# Design review: a nanobody against cytidine deaminase

Target, cytidine deaminase: MNVSLDAKHRLIRLACEVRKHAYAPYSNYLVGAALLTKEGAIFSGCNVENASYGLTCCAERVAIFKAVSEKALEWLAMAIVTKDGGAPCGACRQVMNEFNSDLLVLLGDEKGNLLREMTLKQLLPDAFGPYNLNLTHGLNATT

Starting nanobody: DVQLQASGGGSVQAGGSLRLSCVASQNISIFIGVGWYRQVPGSQRERVALIHETKLDYAGSVEGRFTISRDNAKNSIYLQMNNLKPEDSAVYYCRAAGEQSYWGQGTQVTVSS

The predicted pose of the binder on its target:
């Protein structure tokens, strides 16, 4: 399904709103994310830092974990809002790529401007994923 | 808080028709997706019909027999079910999905052979 311009702007606005709730005392870098599913549900998240940086959760992963926890595995778009429209970090790109390498990514700034649209494949052109391990899409384990 | 009230279920013989209605307590135009789902006891709830913005999507098992529609002025979602089969017997739930998502309470459809 295509994502309308109105839906894209709604995602950006929701990502802007949830960004304000970020827990980022160590970096002071606030991120909001809003994930649109094929069913029309939106799952939002903000980054939650930890003093042990390996335990930090990015906004994108918070949104994804909420969606997966409700069995919403079919995604159309993810809006990501930062101060100036920066791209998601490599770890978050890798997590998103596990589910949909063609996911539409919308980058916005804190003022609610939609600055860029691109597919995840464009953000992570040589991504390591389930196909690199010769696995069916992520969830089969044979032991 | 949005409340969804589903109705229109009942018993019908195979080949018959039913029309389900779902009335929302508030404006449904704010939801990106509206749909009908069904569940047989012991199974997972499955998507039957969906309106995502303006696009319609149907489960293969009901395509050509079921028609979803919405009436924003009446805050209502409908499912016209024609040529019903025993395997269509289930509890049918409406859903409105967006920034927040809500489920109706369900309405039983029973199709006898």
């Amino acid at each position: 399904m295509n994502v309308s311009l109105d839906a894209k702007h709604r995602l950006i606005r929701l990502a802007c709103e949830v960004r304000k709730h970020a827990y980022a005392p160590y970096s002071n870098y606030l991120v909001g994310a809003a994930l649109l599913t094929k069913e029309g549900a939106i799952f939002s998240g903000c980054n939650v830092e930890n003093a042990s940086y390996g335990l930090t959760c990015c906004a994108e992963r918070v949104a994804i974990f909420k969606a997966v926890s409700e069995k919403a595995l079919e995604w159309l778009a993810m809006a990501i809002v930062t101060k100036d429209g920066g791209a998601p970090c490599g770890a978050c790109r890798q997590v998103m790529n596990e589910f949909n390498s063609d996911l539409l990514v919308l980058l916005g700034d804190e003022k609610g401007n939609l600055l860029r649209e691109m597919t995840l494949k464009q953000l992570l052109p040589d991504a390591f994923g389930p196909y690199n391990l010769n696995l069916t899409h992520g969830l089969n384990a044979t032991t | 808080d949005v409340q969804l009230q589903a109705s229109g279920g009942g018993s019908v013989q195979a080949g018959g028709s039913l029309r389900l209605s779902c009335v929302a307590s508030q404006n449904i135009s704010i939801f990106i997706g509206v749909g009908w789902y069904r569940q047989v006891p012991g199974s997972q709830r499955e998507r039957v019909a969906l309106i995502h913005e303006t696009k319609l999507d149907y489960a293969g098992s009901v395509e050509g027999r079921f028609t979803i529609s919405r009436d924003n002025a009446k805050n209502s979602i409908y499912l016209q079910m024609n040529n019903l089969k025993p395997e269509d017997s289930a509890v049918y739930y409406c859903r409105a999905a967006g920034e927040q998502s809500y489920w109706g309470q369900g309405t039983q459809v029973t199709v006898s052979s």

The site centres on the target's strand residues Leu36, Thr37, Gly40, Ala41, Ile42 and Leu76, a largely nonpolar surface. Beside it, a helix presents Ala7, Arg10, Arg13 and Leu14. Loops supply the N-terminal stretch from Met1 to Ser4 and the charged Lys38, Glu39, Lys71 and Glu74.

All structures and binding outcomes here are computed, and none is measured. Each trial modifies the parent, meaning the best design so far. Residues are numbered sequentially along each chain, with no antibody numbering scheme.

## CDR1 and the strand surface

Trial 1 swaps the binder's isoleucine 32 to methionine. This CDR1 isoleucine nestles against the target's Arg10, Leu36, Gly40 and Ile42. The result is a large predicted loss. No reliable binding pose emerges, possibly because a longer, more flexible chain fits poorly where a compact, branched one sits.

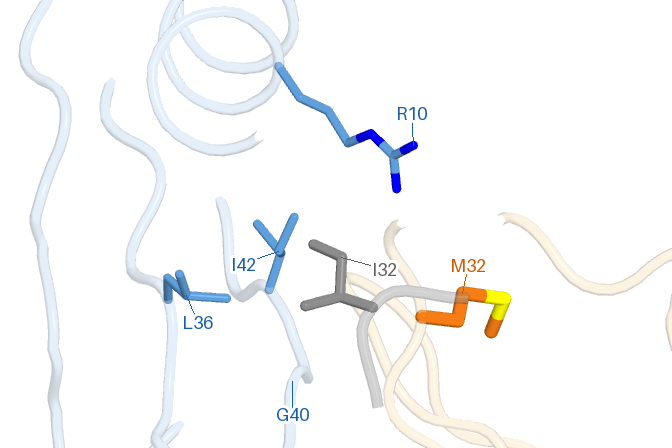
Isoleucine 32 to methionine, overlaid on the parent's pose, with the old side chain gray, the new one orange, and target Arg10, Leu36, Gly40 and Ile42 blue. These views use one predicted model apiece and draw its polar contacts as dashes; only those that persist from model to model count as bonds in the text.

Trial 2 changes the neighbouring glycine 33 to lysine. The glycine only grazes target Glu39 and Gly40. The modelled interaction gets much weaker, and the nanobody has no well-defined placement. Although lysine could in principle pair with Glu39, there may be no room for a long side chain so near the target's backbone.

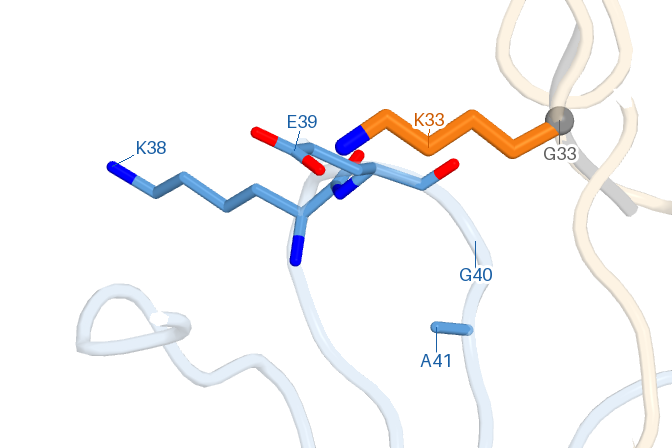
Glycine 33 to lysine, overlaid on the parent's pose beside target Lys38, Glu39, Gly40 and Ala41.

Trial 3 takes binder isoleucine 32 to valine, again at the contact with target Arg10, Leu36, Gly40 and Ile42. It scores far below the parent, with no dependable pose. Valine keeps the branching but is one carbon smaller, which suggests that this spot needs filling as well as a nonpolar partner.

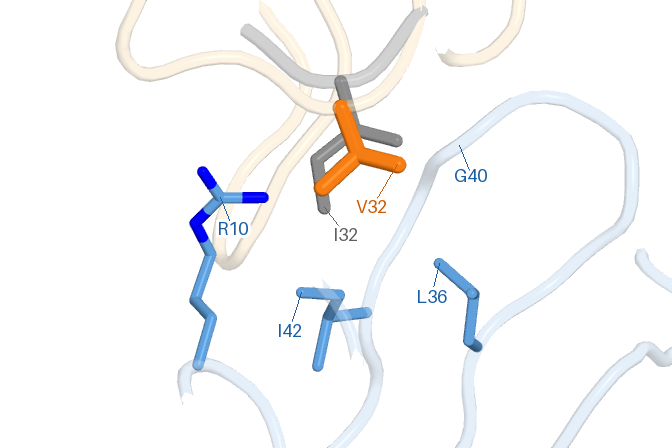
Isoleucine 32 to valine, among target Arg10, Leu36, Gly40 and Ile42.

## CDR2 and CDR3 around the target's Glu39 loop

Trial 4 combines histidine 52 to methionine in CDR2 with glycine 98 to methionine in CDR3. The histidine rests on target Met1, Leu36 and Leu76, while the glycine makes backbone-to-backbone hydrogen bonds with target Gly40 and Ile42. The calculation strongly disfavors the pair and cannot place the binder with any certainty. A side chain at 98 might disturb the backbone pairing, but neither swap is tested alone.

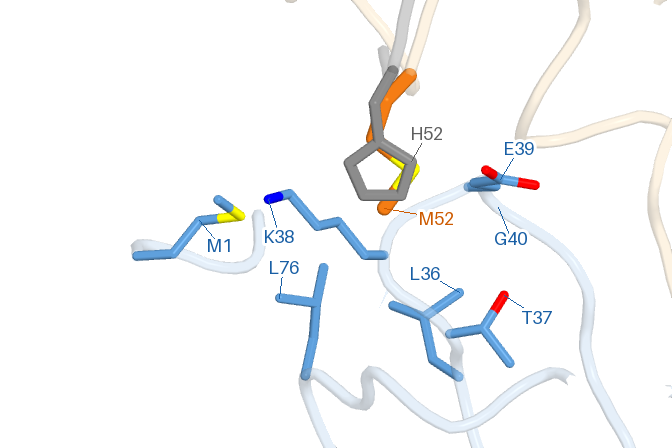
Histidine 52 to methionine, with target Met1, Leu76 and the stretch from Leu36 to Gly40.

Trial 5 swaps arginine 95 to tyrosine in CDR3, where the arginine forms a salt bridge with target Glu39. This is predicted to diminish binding. The tyrosine still lies against Glu39, but the salt bridge is gone, and the binder's framework Arg47 also stops packing against that glutamate. A neutral ring is probably a poor substitute for a positive charge here.

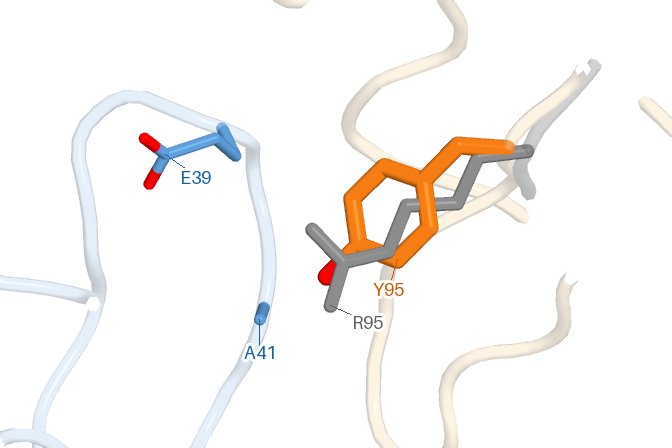
Arginine 95 to tyrosine, next to target Glu39 and Ala41.

Trial 6 changes aspartate 57 to serine, at a CDR2 position that just brushes target Met1. A large predicted loss follows, and no trustworthy complex is obtained. So faint a contact does not explain an effect of this size.

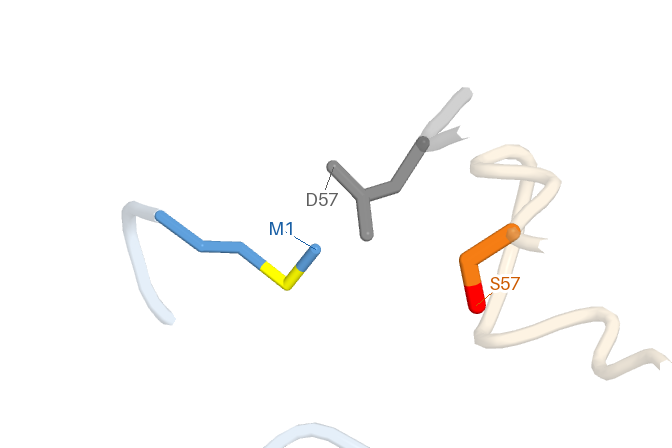
Aspartate 57 to serine, near target Met1.

## Where the target's helix meets its strands

Trial 7, still built on the starting design, swaps isoleucine 32 to tyrosine. The isoleucine touches both the target's helix, at Arg10, and its strands, at Leu36, Gly40 and Ile42. The variant scores far below the parent, and its pose is unresolved. The ring is probably too bulky; alongside methionine and valine, it points to a close requirement for shape.

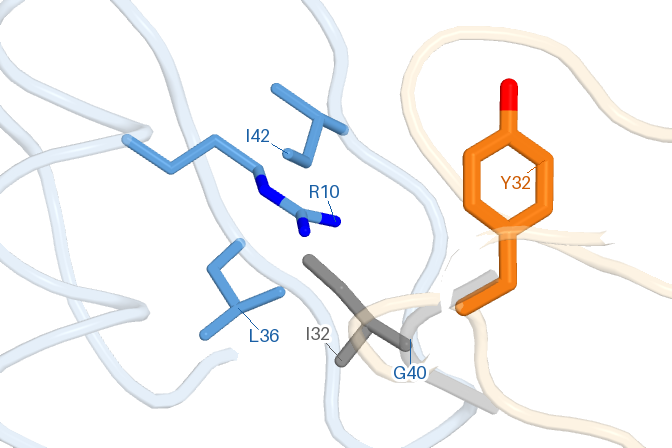
Isoleucine 32 to tyrosine, overlaid on the parent's pose with target Arg10, Leu36, Gly40 and Ile42.

Trial 8 pairs isoleucine 32 to leucine with glutamate 99 to proline. The isoleucine occupies the same patch, and the CDR3 glutamate leans on target Leu14. Together the swaps are predicted to diminish binding sharply, leaving no credible pose. Leucine branches at a different carbon, and proline could strain the backbone beside binder Gly98. Either or both may be responsible.

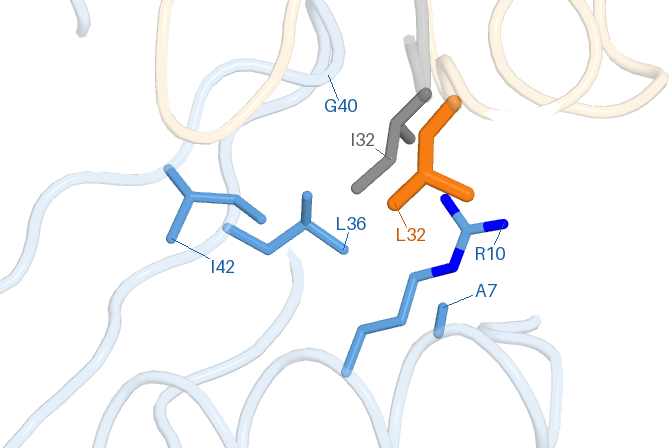
Isoleucine 32 to leucine, with target Ala7, Arg10, Leu36, Gly40 and Ile42.

## CDR2 between the target's N-terminus and Lys38

Trial 9 swaps the binder's glutamate 53 to aspartate. The glutamate hydrogen-bonds to target Ser4. The modelled interaction gets stronger, and this variant becomes the parent. Aspartate keeps both the charge and a hydrogen bond to Ser4, so the contacts offer no clear reason for the gain.

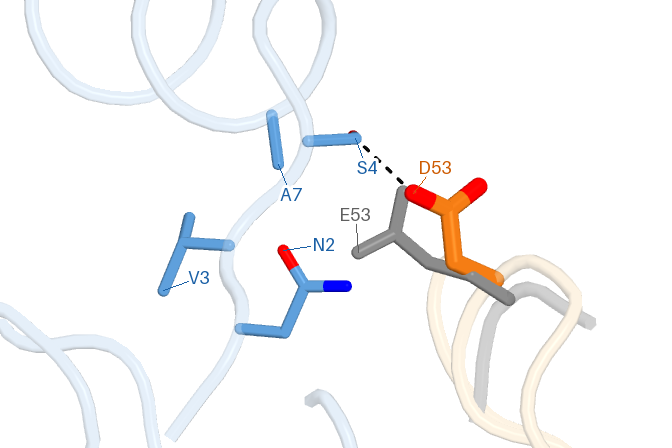
Glutamate 53 to aspartate, beside target Asn2, Val3, Ser4 and Ala7.

Trial 10 changes binder aspartate 57 to tyrosine. In the current parent, this aspartate forms a salt bridge with target Lys38. The swap is heavily disfavored by the calculation, which finds no convincing arrangement of the two proteins. Serine and tyrosine both remove the negative charge, so that charge may matter. However, serine is tried in a design without the bridge, so Asp57 might also support CDR2's shape.

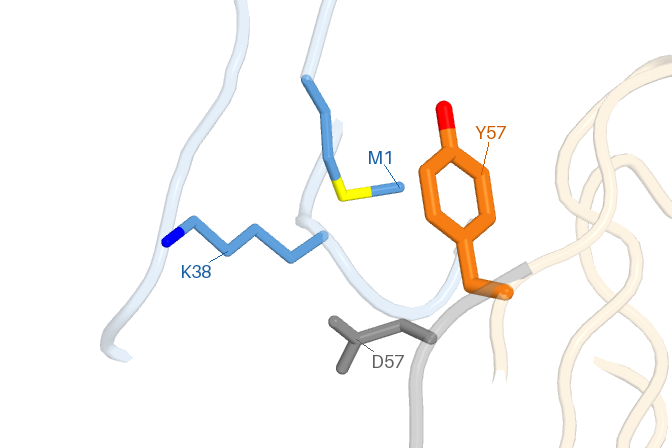
Aspartate 57 to tyrosine, with target Met1 and Lys38.

Trial 11 takes binder leucine 50 to histidine. The leucine lies against target Lys38 and Glu39. The outcome is a predicted loss, and leucine stays. Histidine touches Glu39 and adds a hydrogen bond to its backbone, but gives up the contact with Lys38. The new bond apparently does not repay the lost packing and the cost of partly burying a polar ring.

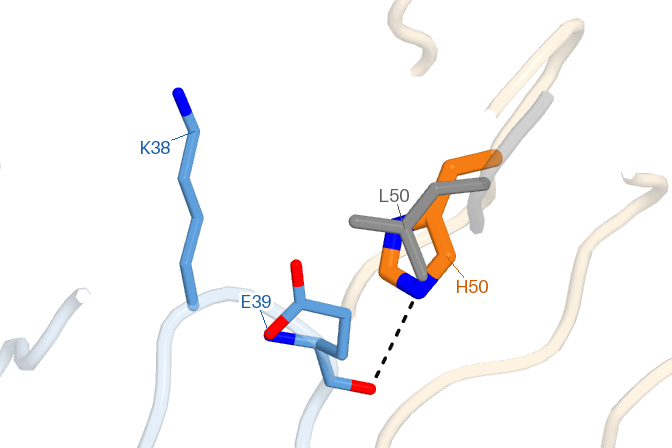
Leucine 50 to histidine, against target Lys38 and Glu39.

Trial 12 swaps binder lysine 55 to glutamine. The lysine has no lasting contact with the target. This variant scores above the parent and replaces it, carrying Asp53 and Gln55 forward. The glutamine settles against target Met1 and Asn2 and hydrogen-bonds to the Asn2 backbone. A neutral amide can both donate and accept hydrogen bonds, and may approach the N-terminus more easily than a positive charge.

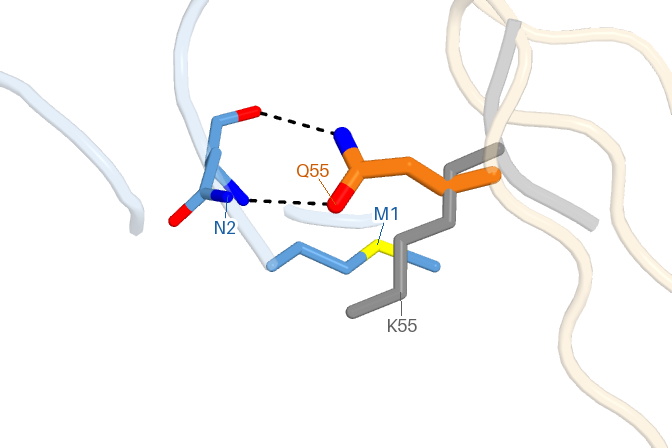
Lysine 55 to glutamine, beside target Met1 and Asn2.

Trial 13 makes two binder swaps, histidine 52 to phenylalanine and aspartate 53 to glutamate. The histidine contacts target Met1, Leu36 and Leu76 and hydrogen-bonds to the Lys38 backbone; the aspartate bonds to target Ser4. The combination is predicted to boost binding and becomes the parent.

Phenylalanine gives up the hydrogen bond but keeps the nonpolar contacts and adds packing against target Lys38 and Gly40. Glutamate rests on Ser4 and bonds to both its side chain and its backbone, while binder Asp57 gains contact with target Met1. A nonpolar ring plausibly suits this patch, and glutamate scores below aspartate in the earlier background. Still, no variant isolates Phe52, so the credit belongs to the pair.

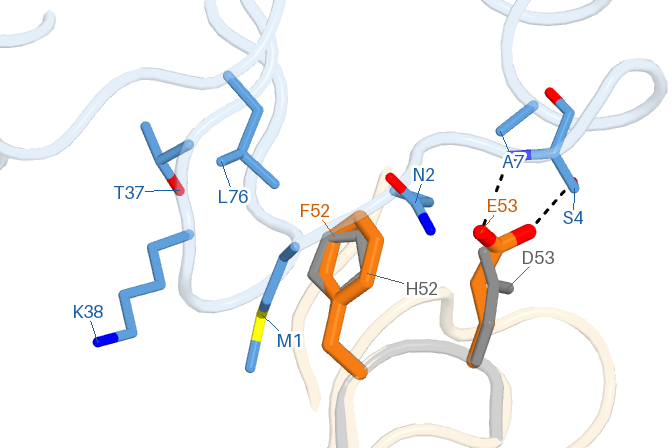
Histidine 52 to phenylalanine and aspartate 53 to glutamate, with target residues including Met1, Ser4, Lys38 and Leu76.

## The CDR1 and CDR3 edges

Trial 14 changes isoleucine 30 to valine in CDR1, where the binder's backbone hydrogen-bonds to target Arg10. Predicted binding is essentially unchanged, and the parent is kept. Valine preserves the bond, probably because a backbone contact depends little on a small trim to the side chain.

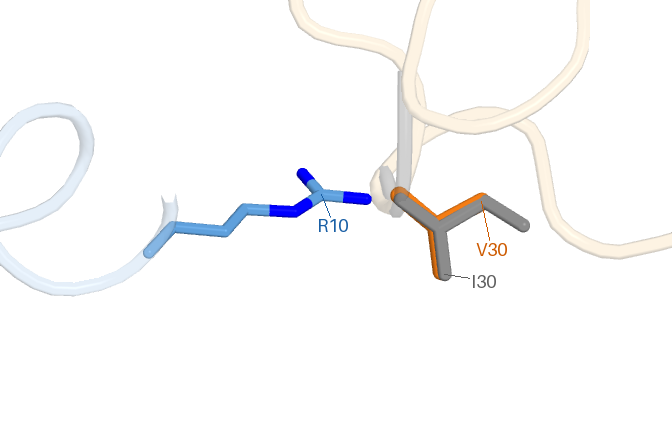
Isoleucine 30 to valine, near target Arg10.

Trial 15 swaps serine 101 to arginine in CDR3. The serine makes only glancing contact with target Ala41. The variant scores about level with the parent and is not carried forward. Arginine reaches across target Ala41 and Phe43, hydrogen-bonds to the Ile42 backbone and forms a salt bridge with Glu70, while binder Glu53 loses its packing against target Ser4. That loss, or the cost of ordering and desolvating a long charged chain, may offset the added contacts.

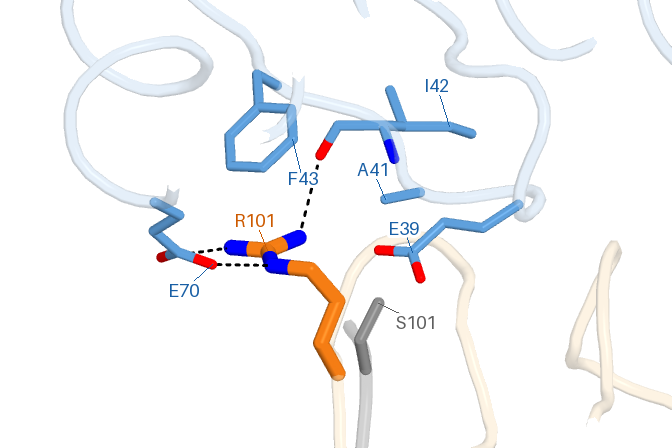
Serine 101 to arginine, with target Glu39, Ala41, Ile42, Phe43 and Glu70.

## The whole interface

The best design comes from trial 13, and its predicted binding is much stronger than the starting nanobody's. Since position 53 returns to glutamate, its net changes are histidine 52 to phenylalanine and lysine 55 to glutamine.

Final nanobody: DVQLQASGGGSVQAGGSLRLSCVASQNISIFIGVGWYRQVPGSQRERVALIFETQLDYAGSVEGRFTISRDNAKNSIYLQMNNLKPEDSAVYYCRAAGEQSYWGQGTQVTVSS

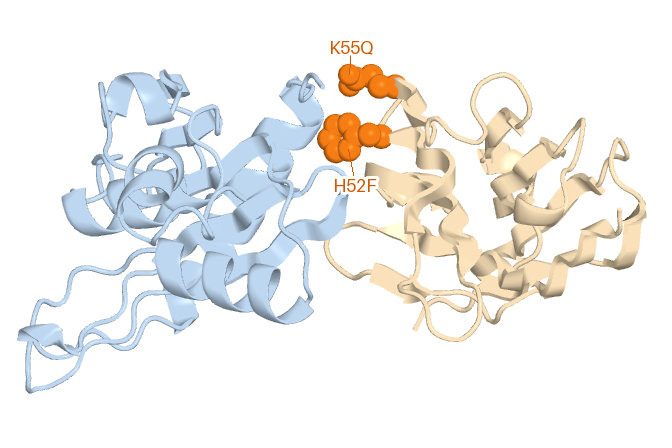
The final complex, with the target pale blue, the binder pale orange and the side chains that differ from the start as orange spheres.

The predictions favor a closely fitted nonpolar centre. Binder position 32 prefers isoleucine against target Leu36 and Ile42, and position 50 prefers leucine to histidine. Phenylalanine at 52, facing target Met1, Leu36 and Leu76, is favored together with Glu53. Binder Ala97 and Gly98 lie along the target's strand, with Gly98 pairing backbone to backbone.

Around that centre, the calculations favor matched polar groups on the binder: an acid at 53 for target Ser4, a neutral amide at 55 for the Asn2 backbone, and aspartate at 57 near Lys38. In the final model, binder Arg47 forms salt bridges with target Glu39 and Glu74, and binder Glu99 with target Arg10 and Arg13, though neither is tested alone. Arginine is preferred to tyrosine at binder position 95, even though its salt bridge is not among the final contacts.

The predictions argue against resizing the binder's Ile32, putting lysine in place of Gly33, or removing the charge of Asp57. Swaps at Gly98 and Glu99 deserve caution, although their predicted losses come only from paired trials. Positions 30 and 101 tolerate the swaps tried, and the latter shows that extra contacts need not bring a predicted gain.